# Antibody Substitutions at the Surface of a Thioredoxin-like Protein

A glutamate projected from a short loop between a helix and a strand of the target, a bacterial thioredoxin-like fold domain-containing protein. The starting antibody Fv lay across this loop and the surface on either side. All structures and binding outcomes described here came from computation, not from measurement.

Target sequence: MLNIKILGSGCANCKRLEALARKVVGELGLEAEFEKVTDMNEIMKWPILSTPGLVVNGKVVSYGRIPSEAEIAGWLKSAS

Starting antibody: VH: QVQLVQSGAEVKKPGASVKVSCKASGYTFTRANIHWVRQAPGQGLEWMGRIIIALDITKYAPRLQDRVTMTRDTSTSTVYMELSSLRSEDTAVYYCARSVTTPYLTSTPFDYWGQGTTVTVSS VL: DVVMTQSPLSLPVTLGQPASISCKSSQSLQLSTGHNFLNWFQQRPGQSPRRLIYKASNRASGVPDRFSGSGSGTDFTLKISRVEAEDVGVYYCMQDLQLPRTFGQGTRLEIK

Computed backbone of the complex, before any changes:
Amino acid sequence: MLNIKILGSGCANCKRLEALARKVVGELGLEAEFEKVTDMNEIMKWPILSTPGLVVNGKVVSYGRIPSEAEIAGWLKSAS
Amino acid sequence: QVQLVQSGAEVKKPGASVKVSCKASGYTFTRANIHWVRQAPGQGLEWMGRIIIALDITKYAPRLQDRVTMTRDTSTSTVYMELSSLRSEDTAVYYCARSVTTPYLTSTPFDYWGQGTTVTVSS
Amino acid sequence: DVVMTQSPLSLPVTLGQPASISCKSSQSLQLSTGHNFLNWFQQRPGQSPRRLIYKASNRASGVPDRFSGSGSGTDFTLKISRVEAEDVGVYYCMQDLQLPRTFGQGTRLEIK
């Protein structure tokens, strides 16, 4: 089971990142569980300078931008 | 409607190999995983491994990883499981099972199963 | 590996009476989302397994509402409110939190 965290307070970019990650998971048929981390105290425990953050199996793979589908697919493939 | 149809029963001698097929229909083949599970006579279920169809990525049970190979053919929507160096304790029914994630739901494990393939290993 | 322990292993039940099956895991199956990665399967005599419950408490499509799942963390229960003749078979719990996927030993339900 892949564990995917979306770090952010629920802003538009956080919603875009979640939707994009869910799209890639579905296209690749991956077994994954999504968690939205919206509590600033919990977000601050992660090594990111800005939201949104993307965490795959406990590893921060991106922050502060919306990655491409190809980038997300590459990170999810490496974690599979 | 979703179906997983497996190849027919096999009788093998110790030391041989067996290759079981699982043909999928009724869904987009590359949008799901296929897992293999076996059941020895009168026993419980043992997970053998899975293949991520879209990526052609496999993971096997540690006890079996040196003897099991899973492959797929996307042109025929078919998954194969091959078990080599067969022993009498490999006598079992072998099942394929589907796992899928929907865009807004988490994964749904083993929502459809094949009918099973009996493999008998005897001298 | 996550060890799954079912009890009882044999469960004779009078028709129309409730049944309860316990499943315990050697480690928590709960993620920070609150979801529990515990599933229940039914295997009728001579048939492939059929999924009953996923994520501890969600009934799969086509499963009668007399089946329910509950529990969290390490302790889970499958209940049948009123056993019918068609419920005869073996029931398995399975965790899908991590690989390898692991099953309980099975509980054989029969009508006495």
């Amino acid at each position: 089971m892949l564990n995917i965290k979306i770090l952010g307070s629920g802003c538009a970019n956080c919603k875009r990142l979640e939707a994009l990650a869910r799209k890639v998971v579905g296209e690749l048929g991956l077994e994954a569980e999504f968690e939205k981390v919206t509590d600033m105290n919990e977000i601050m425990k992660w090594p990111i300078l800005s939201t949104p953050g993307l965490v795959v199996n406990g590893k921060v793979v991106s922050y502060g931008r919306i990655p491409s589908e190809a980038e997300i697919a590459g990170w999810l493939k490496s974690a599979s | 409607q979703v179906q997983l149809v497996q190849s027919g029963a096999e009788v093998k001698k110790p030391g041989a190999s067996v290759k079981v097929s699982c043909k999928a229909s009724g869904y987009t083949f590359t949008r799901a995983n296929i897992h293999w599970v076996r059941q020895a006579p009168g026993q419980g279920l043992e997970w053998m491994g899975r293949i991520i169809i879209a990526l052609d990525i496999t993971k096997y049970a540690p006890r079996l990883q040196d003897r099991v190979t899973m492959t797929r053919d996307t042109s025929t929507s078919t998954v194969y499981m091959e078990l080599s160096s067969l022993r009498s304790e490999d006598t079992a029914v072998y099942y394929c099972a589907r796992s899928v994630t929907t865009p807004y739901l988490t994964s749904t494990p083993f929502d459809y199963w094949g009918q099973g393939t009996t493999v008998t290993v005897s001298s | 590996d996550v060890v799954m322990t079912q009890s009882p292993l044999s469960l004779p039940v009078t028709l129309g009476q409730p049944a309860s099956i316990s499943c315990k895991s050697s480690q928590s199956l709960q993620l920070s989302t609150g979801h529990n990665f515990l599933n229940w399967f039914q295997q009728r005599p001579g048939q492939s397994p059929r999924r009953l419950i996923y994520k501890a408490s969600n009934r799969a499509s086509g499963v009668p509402d007399r089946f329910s799942g509950s529990g969290s963390g390490t302790d889970f229960t499958l209940k049948i409110s009123r056993v019918e003749a068609e419920d005869v078979g073996v029931y398995y719990c399975m965790q899908d939190l991590q690989l390898p996927r692991t099953f309980g030993q099975g509980t054989r339900l029969e009508i006495k």

Residues were numbered sequentially along each chain, without an antibody numbering scheme. The loop glutamate, target Glu31, met heavy-chain Asn33, His35 and Ser99 and light-chain Arg101. The heavy chain also covered the helix end at target Val25 to Leu28, while the light chain faced target Met1 and the strand bearing Glu33 and Glu35. Each mutant was made from, and compared with, the incumbent, meaning the best design so far.

## The acidic strand and the glutamate loop

The first mutant combined heavy-chain T106P with light-chain T33S and was predicted to be tolerated. In CDR-H3, proline gave up the packing of Thr106 against target Glu33. In CDR-L1, serine kept the hydrogen bond to that glutamate but, lacking threonine's methyl group, no longer packed against it or target Glu35. These packing contacts appeared dispensable, but without a gain the starting design remained the incumbent.

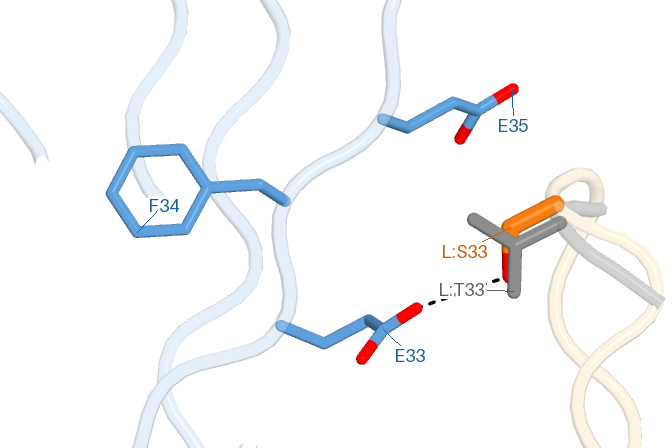
Light-chain T33S is shown beside target Glu33, Phe34 and Glu35, with the old side chain gray, the new one orange and the target residues blue. Only one of the repeated predictions is pictured each time, with dashes for its possible hydrogen bonds; the text goes by what most predictions agree on, which may be fewer bonds.

Light-chain R101I was predicted to be severely damaging. This CDR-L3 arginine had formed a salt bridge with target Glu31, whereas isoleucine found no lasting contact. A hydrocarbon side chain cannot compensate a carboxylate, so the likely cost was a negative charge left unpaired in the interface.

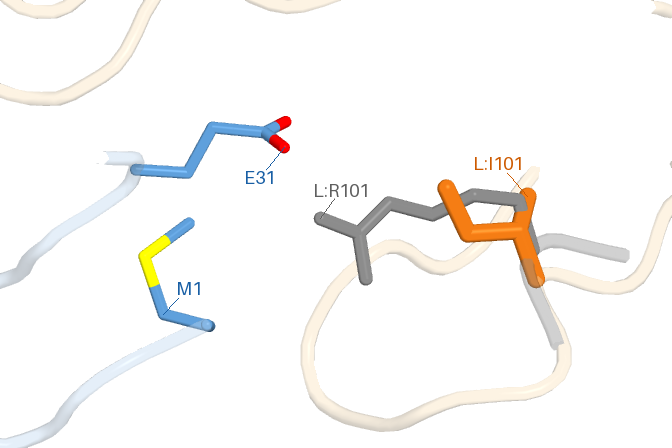
Light-chain R101I is shown with target Met1 and Glu31.

## The heavy-chain loops and the light-chain flank

Heavy-chain I52N scored level with the incumbent and was not retained. In CDR-H2, Ile52 had rested against target Leu30; asparagine instead hydrogen-bonded to the backbone of target Leu28 and Gly29. Helix ends often expose backbone groups, and these polar contacts may have offset the lost hydrophobic one.

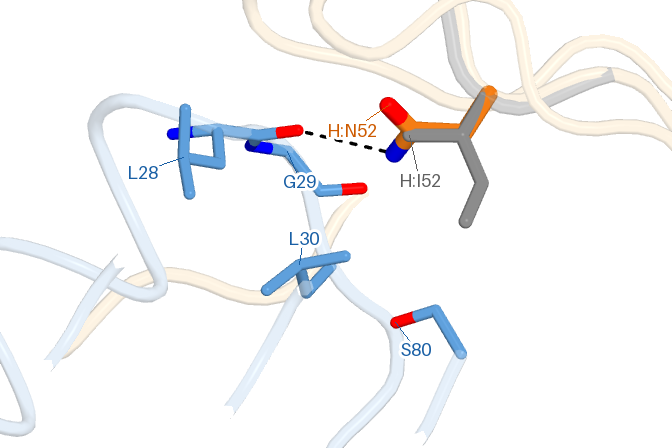
Heavy-chain I52N is shown among target Leu28, Gly29, Leu30 and Ser80.

Pairing heavy-chain I52G with light-chain F37Y sharply decreased predicted affinity. The isoleucine had contacted target Leu30, and the phenylalanine target Met1 and Glu33, but the mutant could not be placed reliably on the target. Glycine might have left a cavity, or the tyrosine hydroxyl might have crowded its neighbors; the two effects could not be separated.

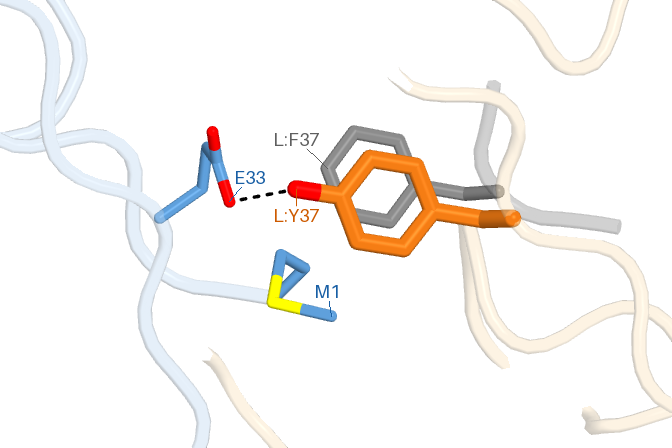
Light-chain F37Y is shown near target Met1 and Glu33.

Heavy-chain T106P alone left predicted affinity essentially unchanged. Packing against target Glu33 again disappeared, supporting the inference that this contact contributed little in the starting design.

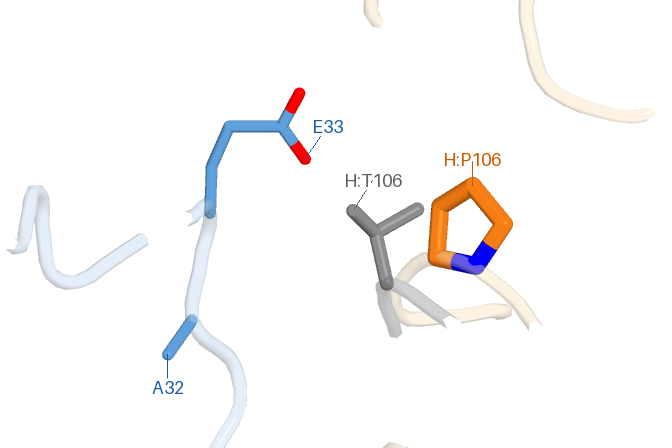
Heavy-chain T106P is shown beside target Ala32 and Glu33.

## The partners of target Glu31 and Glu33

A mutant carrying light-chain T33S and R101Y scored far below the incumbent. Serine preserved the hydrogen bond to target Glu33, while tyrosine replaced the salt bridge to target Glu31 with a hydrogen bond. Light-chain Lys55 also lost its salt bridge to Glu33. Because T33S had been tolerated in another pairing, suspicion fell on the exchange of a charged partner for a neutral one.

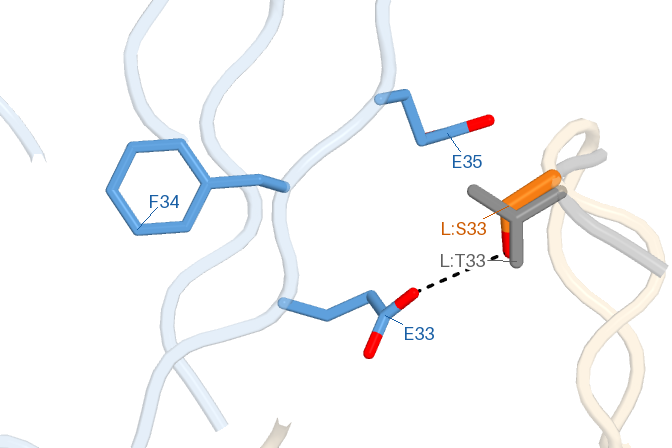
Light-chain T33S is shown along target Glu33, Phe34 and Glu35.

Light-chain F37L and K55R were together predicted to be tolerated, and the incumbent stood. Leucine still packed against target Met1 and Glu33, and arginine maintained the CDR-L2 salt bridge to Glu33. Preserving each side chain's chemical character apparently sufficed, even though light-chain Thr33 lost its hold on that glutamate.

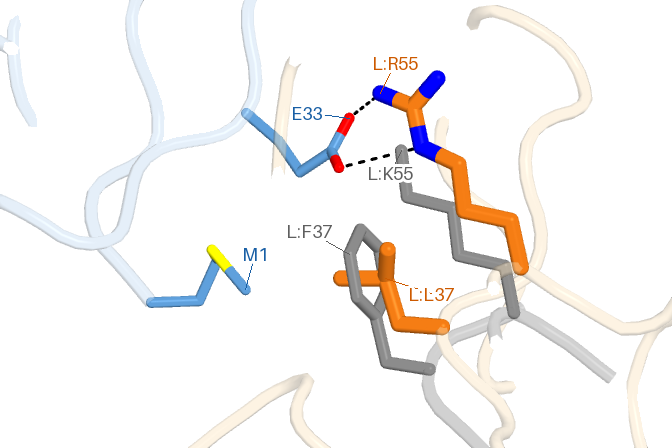
Light-chain F37L and K55R are shown with target Met1 and Glu33.

With light-chain F37I and R101M, the antibody was expected to be a weaker binder. Isoleucine retained the packing on target Met1 and Glu33, but methionine, long and uncharged, only grazed target Glu31. The missing salt bridge was a plausible cause, although light-chain Thr33 and His35 also lost their hydrogen bonds to target Glu33.

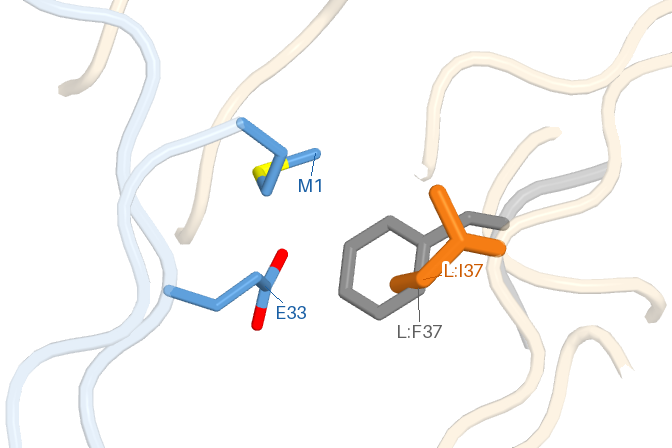
Light-chain F37I is shown next to target Met1 and Glu33.

Heavy-chain N33H with light-chain K55N was predicted to be highly damaging. The original residues had supplied a hydrogen bond to target Glu31 and a salt bridge to target Glu33, respectively. No trustworthy bound arrangement emerged for the mutant, so crowding by histidine and loss of the lysine charge both remained conjectures.

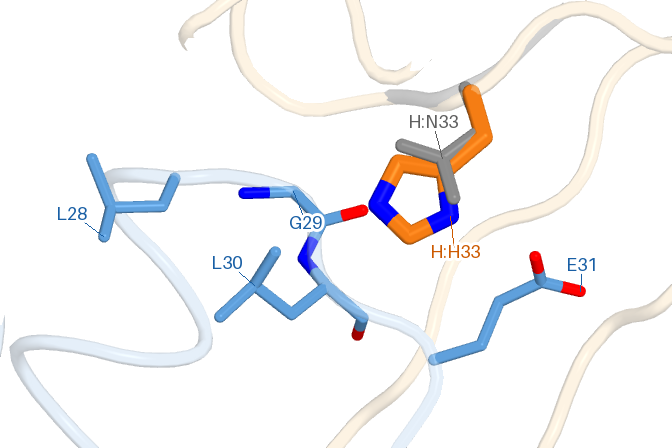
Heavy-chain N33H is shown with target Leu28, Gly29, Leu30 and Glu31, with the mutant superimposed on the earlier design's pose.

## The amino terminus and the CDR3 loops

Light-chain D96N and L97V together increased predicted affinity, and this mutant became the incumbent. Both CDR-L3 positions had only brushed target Met1. Asn96 still did so, but Val97 formed a main-chain hydrogen bond with the Met1 backbone, suggesting a small shift of the loop. Removing aspartate's charge may also have suited this acidic site, though neither substitution was tested alone. The gain came despite loss of the light-chain Lys55 salt bridge and the hydrogen bond from heavy-chain Ser99 to target Glu31.

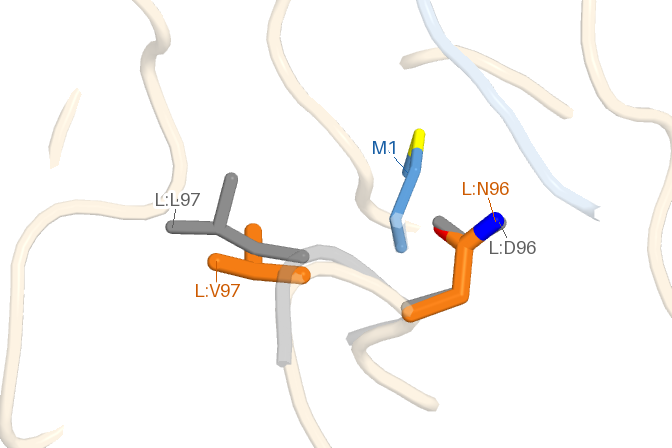
Light-chain L97V and D96N are shown beside target Met1.

Heavy-chain S107K combined with light-chain L31Y scored far below the new incumbent. The serine had lain at the fringe of target Glu31 and Ala32, and lysine found no stable partner. Tyrosine extended leucine's packing on target Glu33 to Met1 and Asn3, while light-chain Ser32 lost a hydrogen bond to target Lys5. Either larger residue may have fitted poorly; a positive charge near a glutamate did not guarantee a salt bridge.

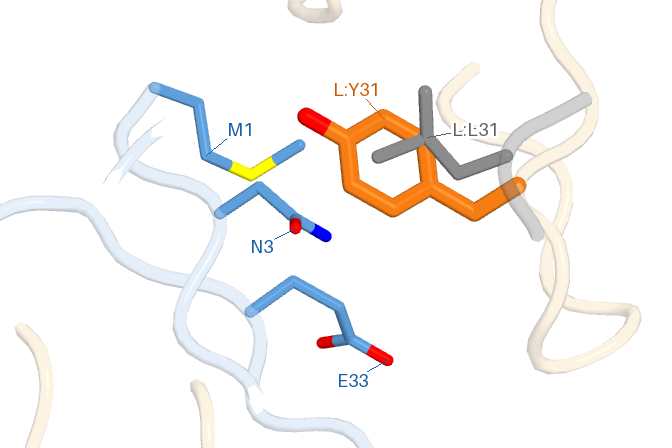
Light-chain L31Y is shown with target Met1, Asn3 and Glu33.

Predicted affinity decreased steeply with heavy-chain T101F and S107K. Thr101 had packed against target Val25 and hydrogen-bonded to the backbone of target Leu30 and Ala32. Phenylalanine kept only the packing, and lysine again went unpaired. Heavy-chain Asn33 and His35 lost their hydrogen bonds to target Glu31, although Ser99 regained its own, suggesting that the added bulk disturbed the fit around the loop.

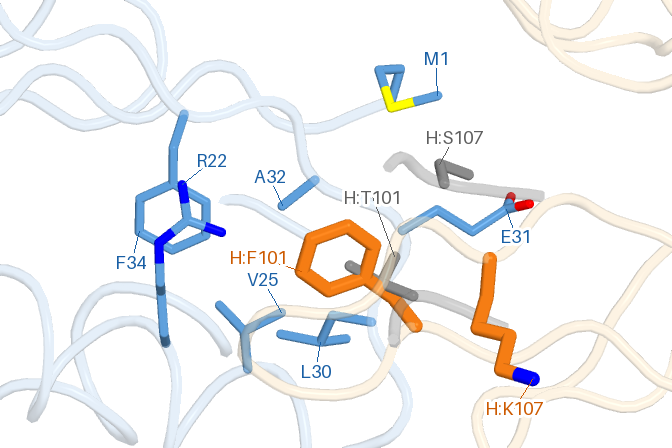
Heavy-chain T101F and S107K are shown with target Met1, Arg22, Val25, Leu30, Glu31, Ala32 and Phe34.

## The heavy-chain side of the glutamate loop

Heavy-chain N33A was predicted to be tolerated but did not displace the incumbent. Alanine in CDR-H1 surrendered the hydrogen bond to target Glu31 and made only glancing contact with it and target Gly29. Heavy-chain Ser99 recovered its bond to the glutamate, perhaps in compensation.

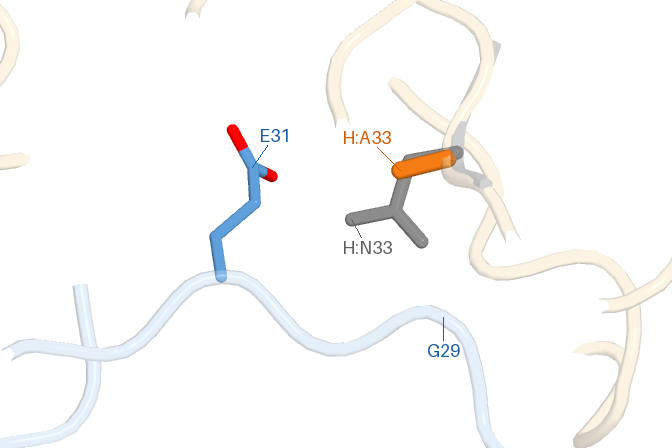
Heavy-chain N33A is shown near target Gly29 and Glu31.

When heavy-chain N33A was joined by S99A, the pair was predicted to be advantageous, and both were carried forward. Ala33 again skimmed the loop, and Ala99 packed against target Glu31 as serine had. Comparison with N33A alone pointed to S99A as the source of the gain, at least alongside Ala33. The contacts did not explain it, though alanine may have avoided the cost of burying a hydroxyl.

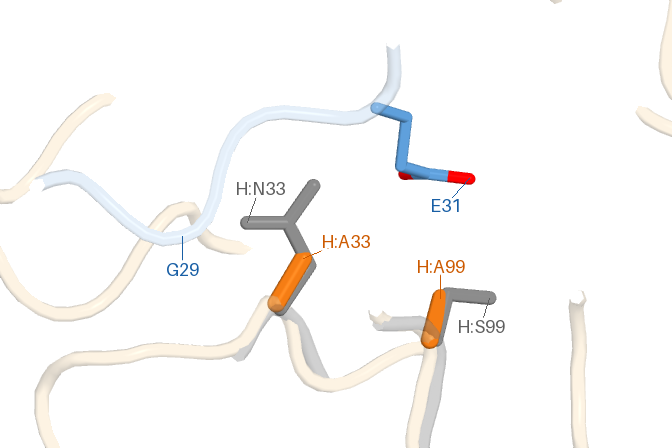
Heavy-chain N33A and S99A are shown with target Gly29 and Glu31.

## The helix face and the neighboring loop

The mutant with heavy-chain A54V and T101W was expected to be a much weaker binder. Valine contacted target Leu28 as alanine had. Tryptophan spread over target Arg22, Val25, Gly26, Ala32 and Phe34 and kept a hydrogen bond to the Ala32 backbone, but lost the one to Leu30. Both aromatic replacements of heavy-chain Thr101 thus sacrificed that bond, suggesting that a small hydroxyl-bearing residue suited the position, although each came with a second substitution.

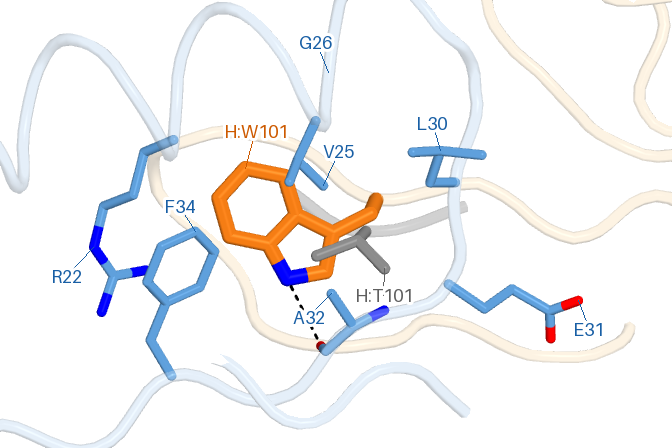
Heavy-chain T101W is shown against target Arg22, Val25, Gly26, Leu30, Glu31, Ala32 and Phe34.

Heavy-chain V100Y scored above the incumbent and replaced it. Neither valine nor tyrosine made persistent contact with the target. Nearby, however, heavy-chain Thr101 gained packing on target Gly26 and Gly29 while losing its bond to Ala32, and heavy-chain Pro103 settled against target Arg22. The tyrosine probably acted indirectly, by shaping CDR-H3 against the helix.

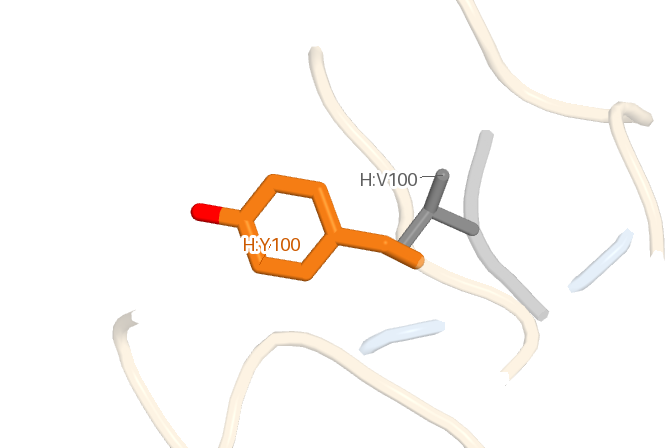
Heavy-chain V100Y is shown with no target residue near enough to be drawn.

The heavy-chain reversion A33N, together with T106S, decreased predicted affinity. Asparagine restored its hydrogen bond to target Glu31. In this incumbent, however, Thr106 packed against target Val25, Ala32 and Phe34 and hydrogen-bonded to the Ala32 backbone, whereas serine scarcely reached Ala32 and Glu33. Threonine's methyl group may therefore have acquired a role it lacked when proline was tolerated, though the returning asparagine could have shared the blame.

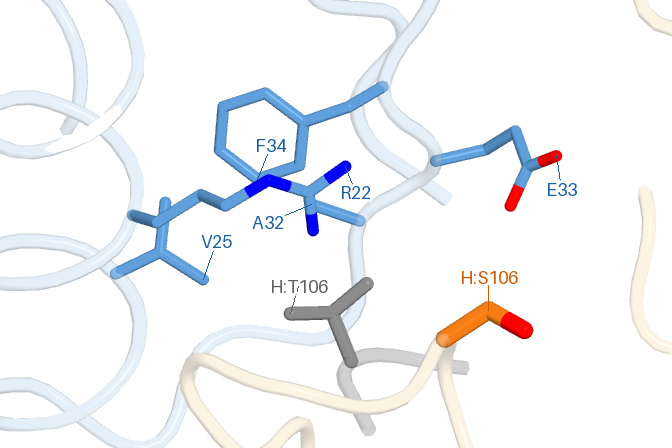
Heavy-chain T106S is shown with target Arg22, Val25, Ala32, Glu33 and Phe34.

Light-chain N96D and R101Y gave a mutant that scored below the incumbent. Position 96 stayed in marginal contact with target Met1, and tyrosine again offered target Glu31 a hydrogen bond in place of a salt bridge. Both substitutions made CDR-L3 more negative, which was presumably unfavorable opposite a carboxylate.

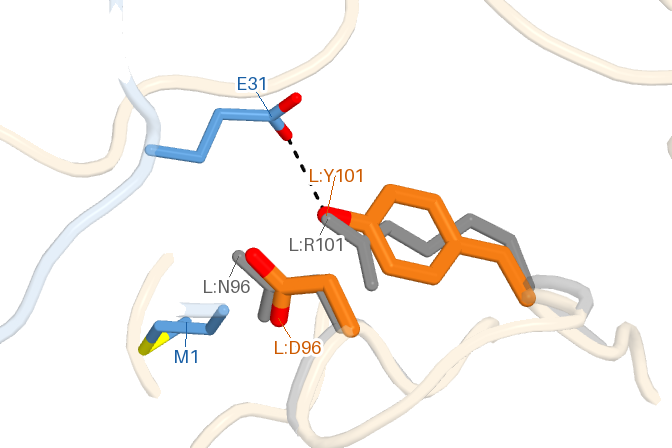
Light-chain R101Y and N96D are shown with target Met1 and Glu31.

## The interface as a whole

The best design carried heavy-chain N33A, S99A and V100Y with light-chain D96N and L97V. It was expected to be a much stronger binder than the starting antibody, and its interface was modelled with confidence.

Final antibody: VH: QVQLVQSGAEVKKPGASVKVSCKASGYTFTRAAIHWVRQAPGQGLEWMGRIIIALDITKYAPRLQDRVTMTRDTSTSTVYMELSSLRSEDTAVYYCARAYTTPYLTSTPFDYWGQGTTVTVSS VL: DVVMTQSPLSLPVTLGQPASISCKSSQSLQLSTGHNFLNWFQQRPGQSPRRLIYKASNRASGVPDRFSGSGSGTDFTLKISRVEAEDVGVYYCMQNVQLPRTFGQGTRLEIK

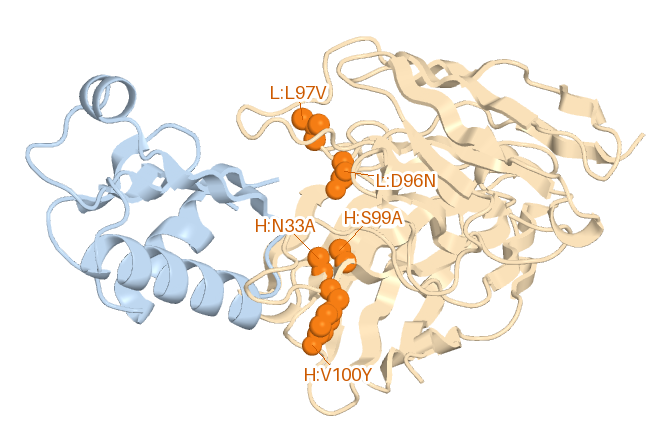
The whole final complex is shown with the target pale blue, the antibody pale orange and the side chains that differ from the start as orange spheres.

The predictions most clearly favored a positive partner for target Glu31, supplied by light-chain Arg101; every mutant lacking it scored lower. Heavy-chain His35 added a hydrogen bond, while small alanines at heavy-chain positions 33 and 99 were preferred to the original polar pair. Along the helix and loop, the favored arrangement placed threonines at heavy-chain positions 101 and 106, combining close packing with bonds to the target backbone, and tyrosine at position 100 as an apparent indirect support.

The flanks allowed more variation. Heavy-chain position 52 accepted isoleucine or asparagine, and light-chain position 37 accepted phenylalanine or leucine against target Met1 and Glu33. Polar light-chain Ser32, Thr33 and His35 served the acidic strand, and light-chain Asn96 with Val97 was favored beside the target's amino terminus. The predictions argued against neutral replacements for light-chain Arg101 and, less certainly because the substitutions came in pairs, against aromatics at heavy-chain position 101 or lysine at heavy-chain position 107.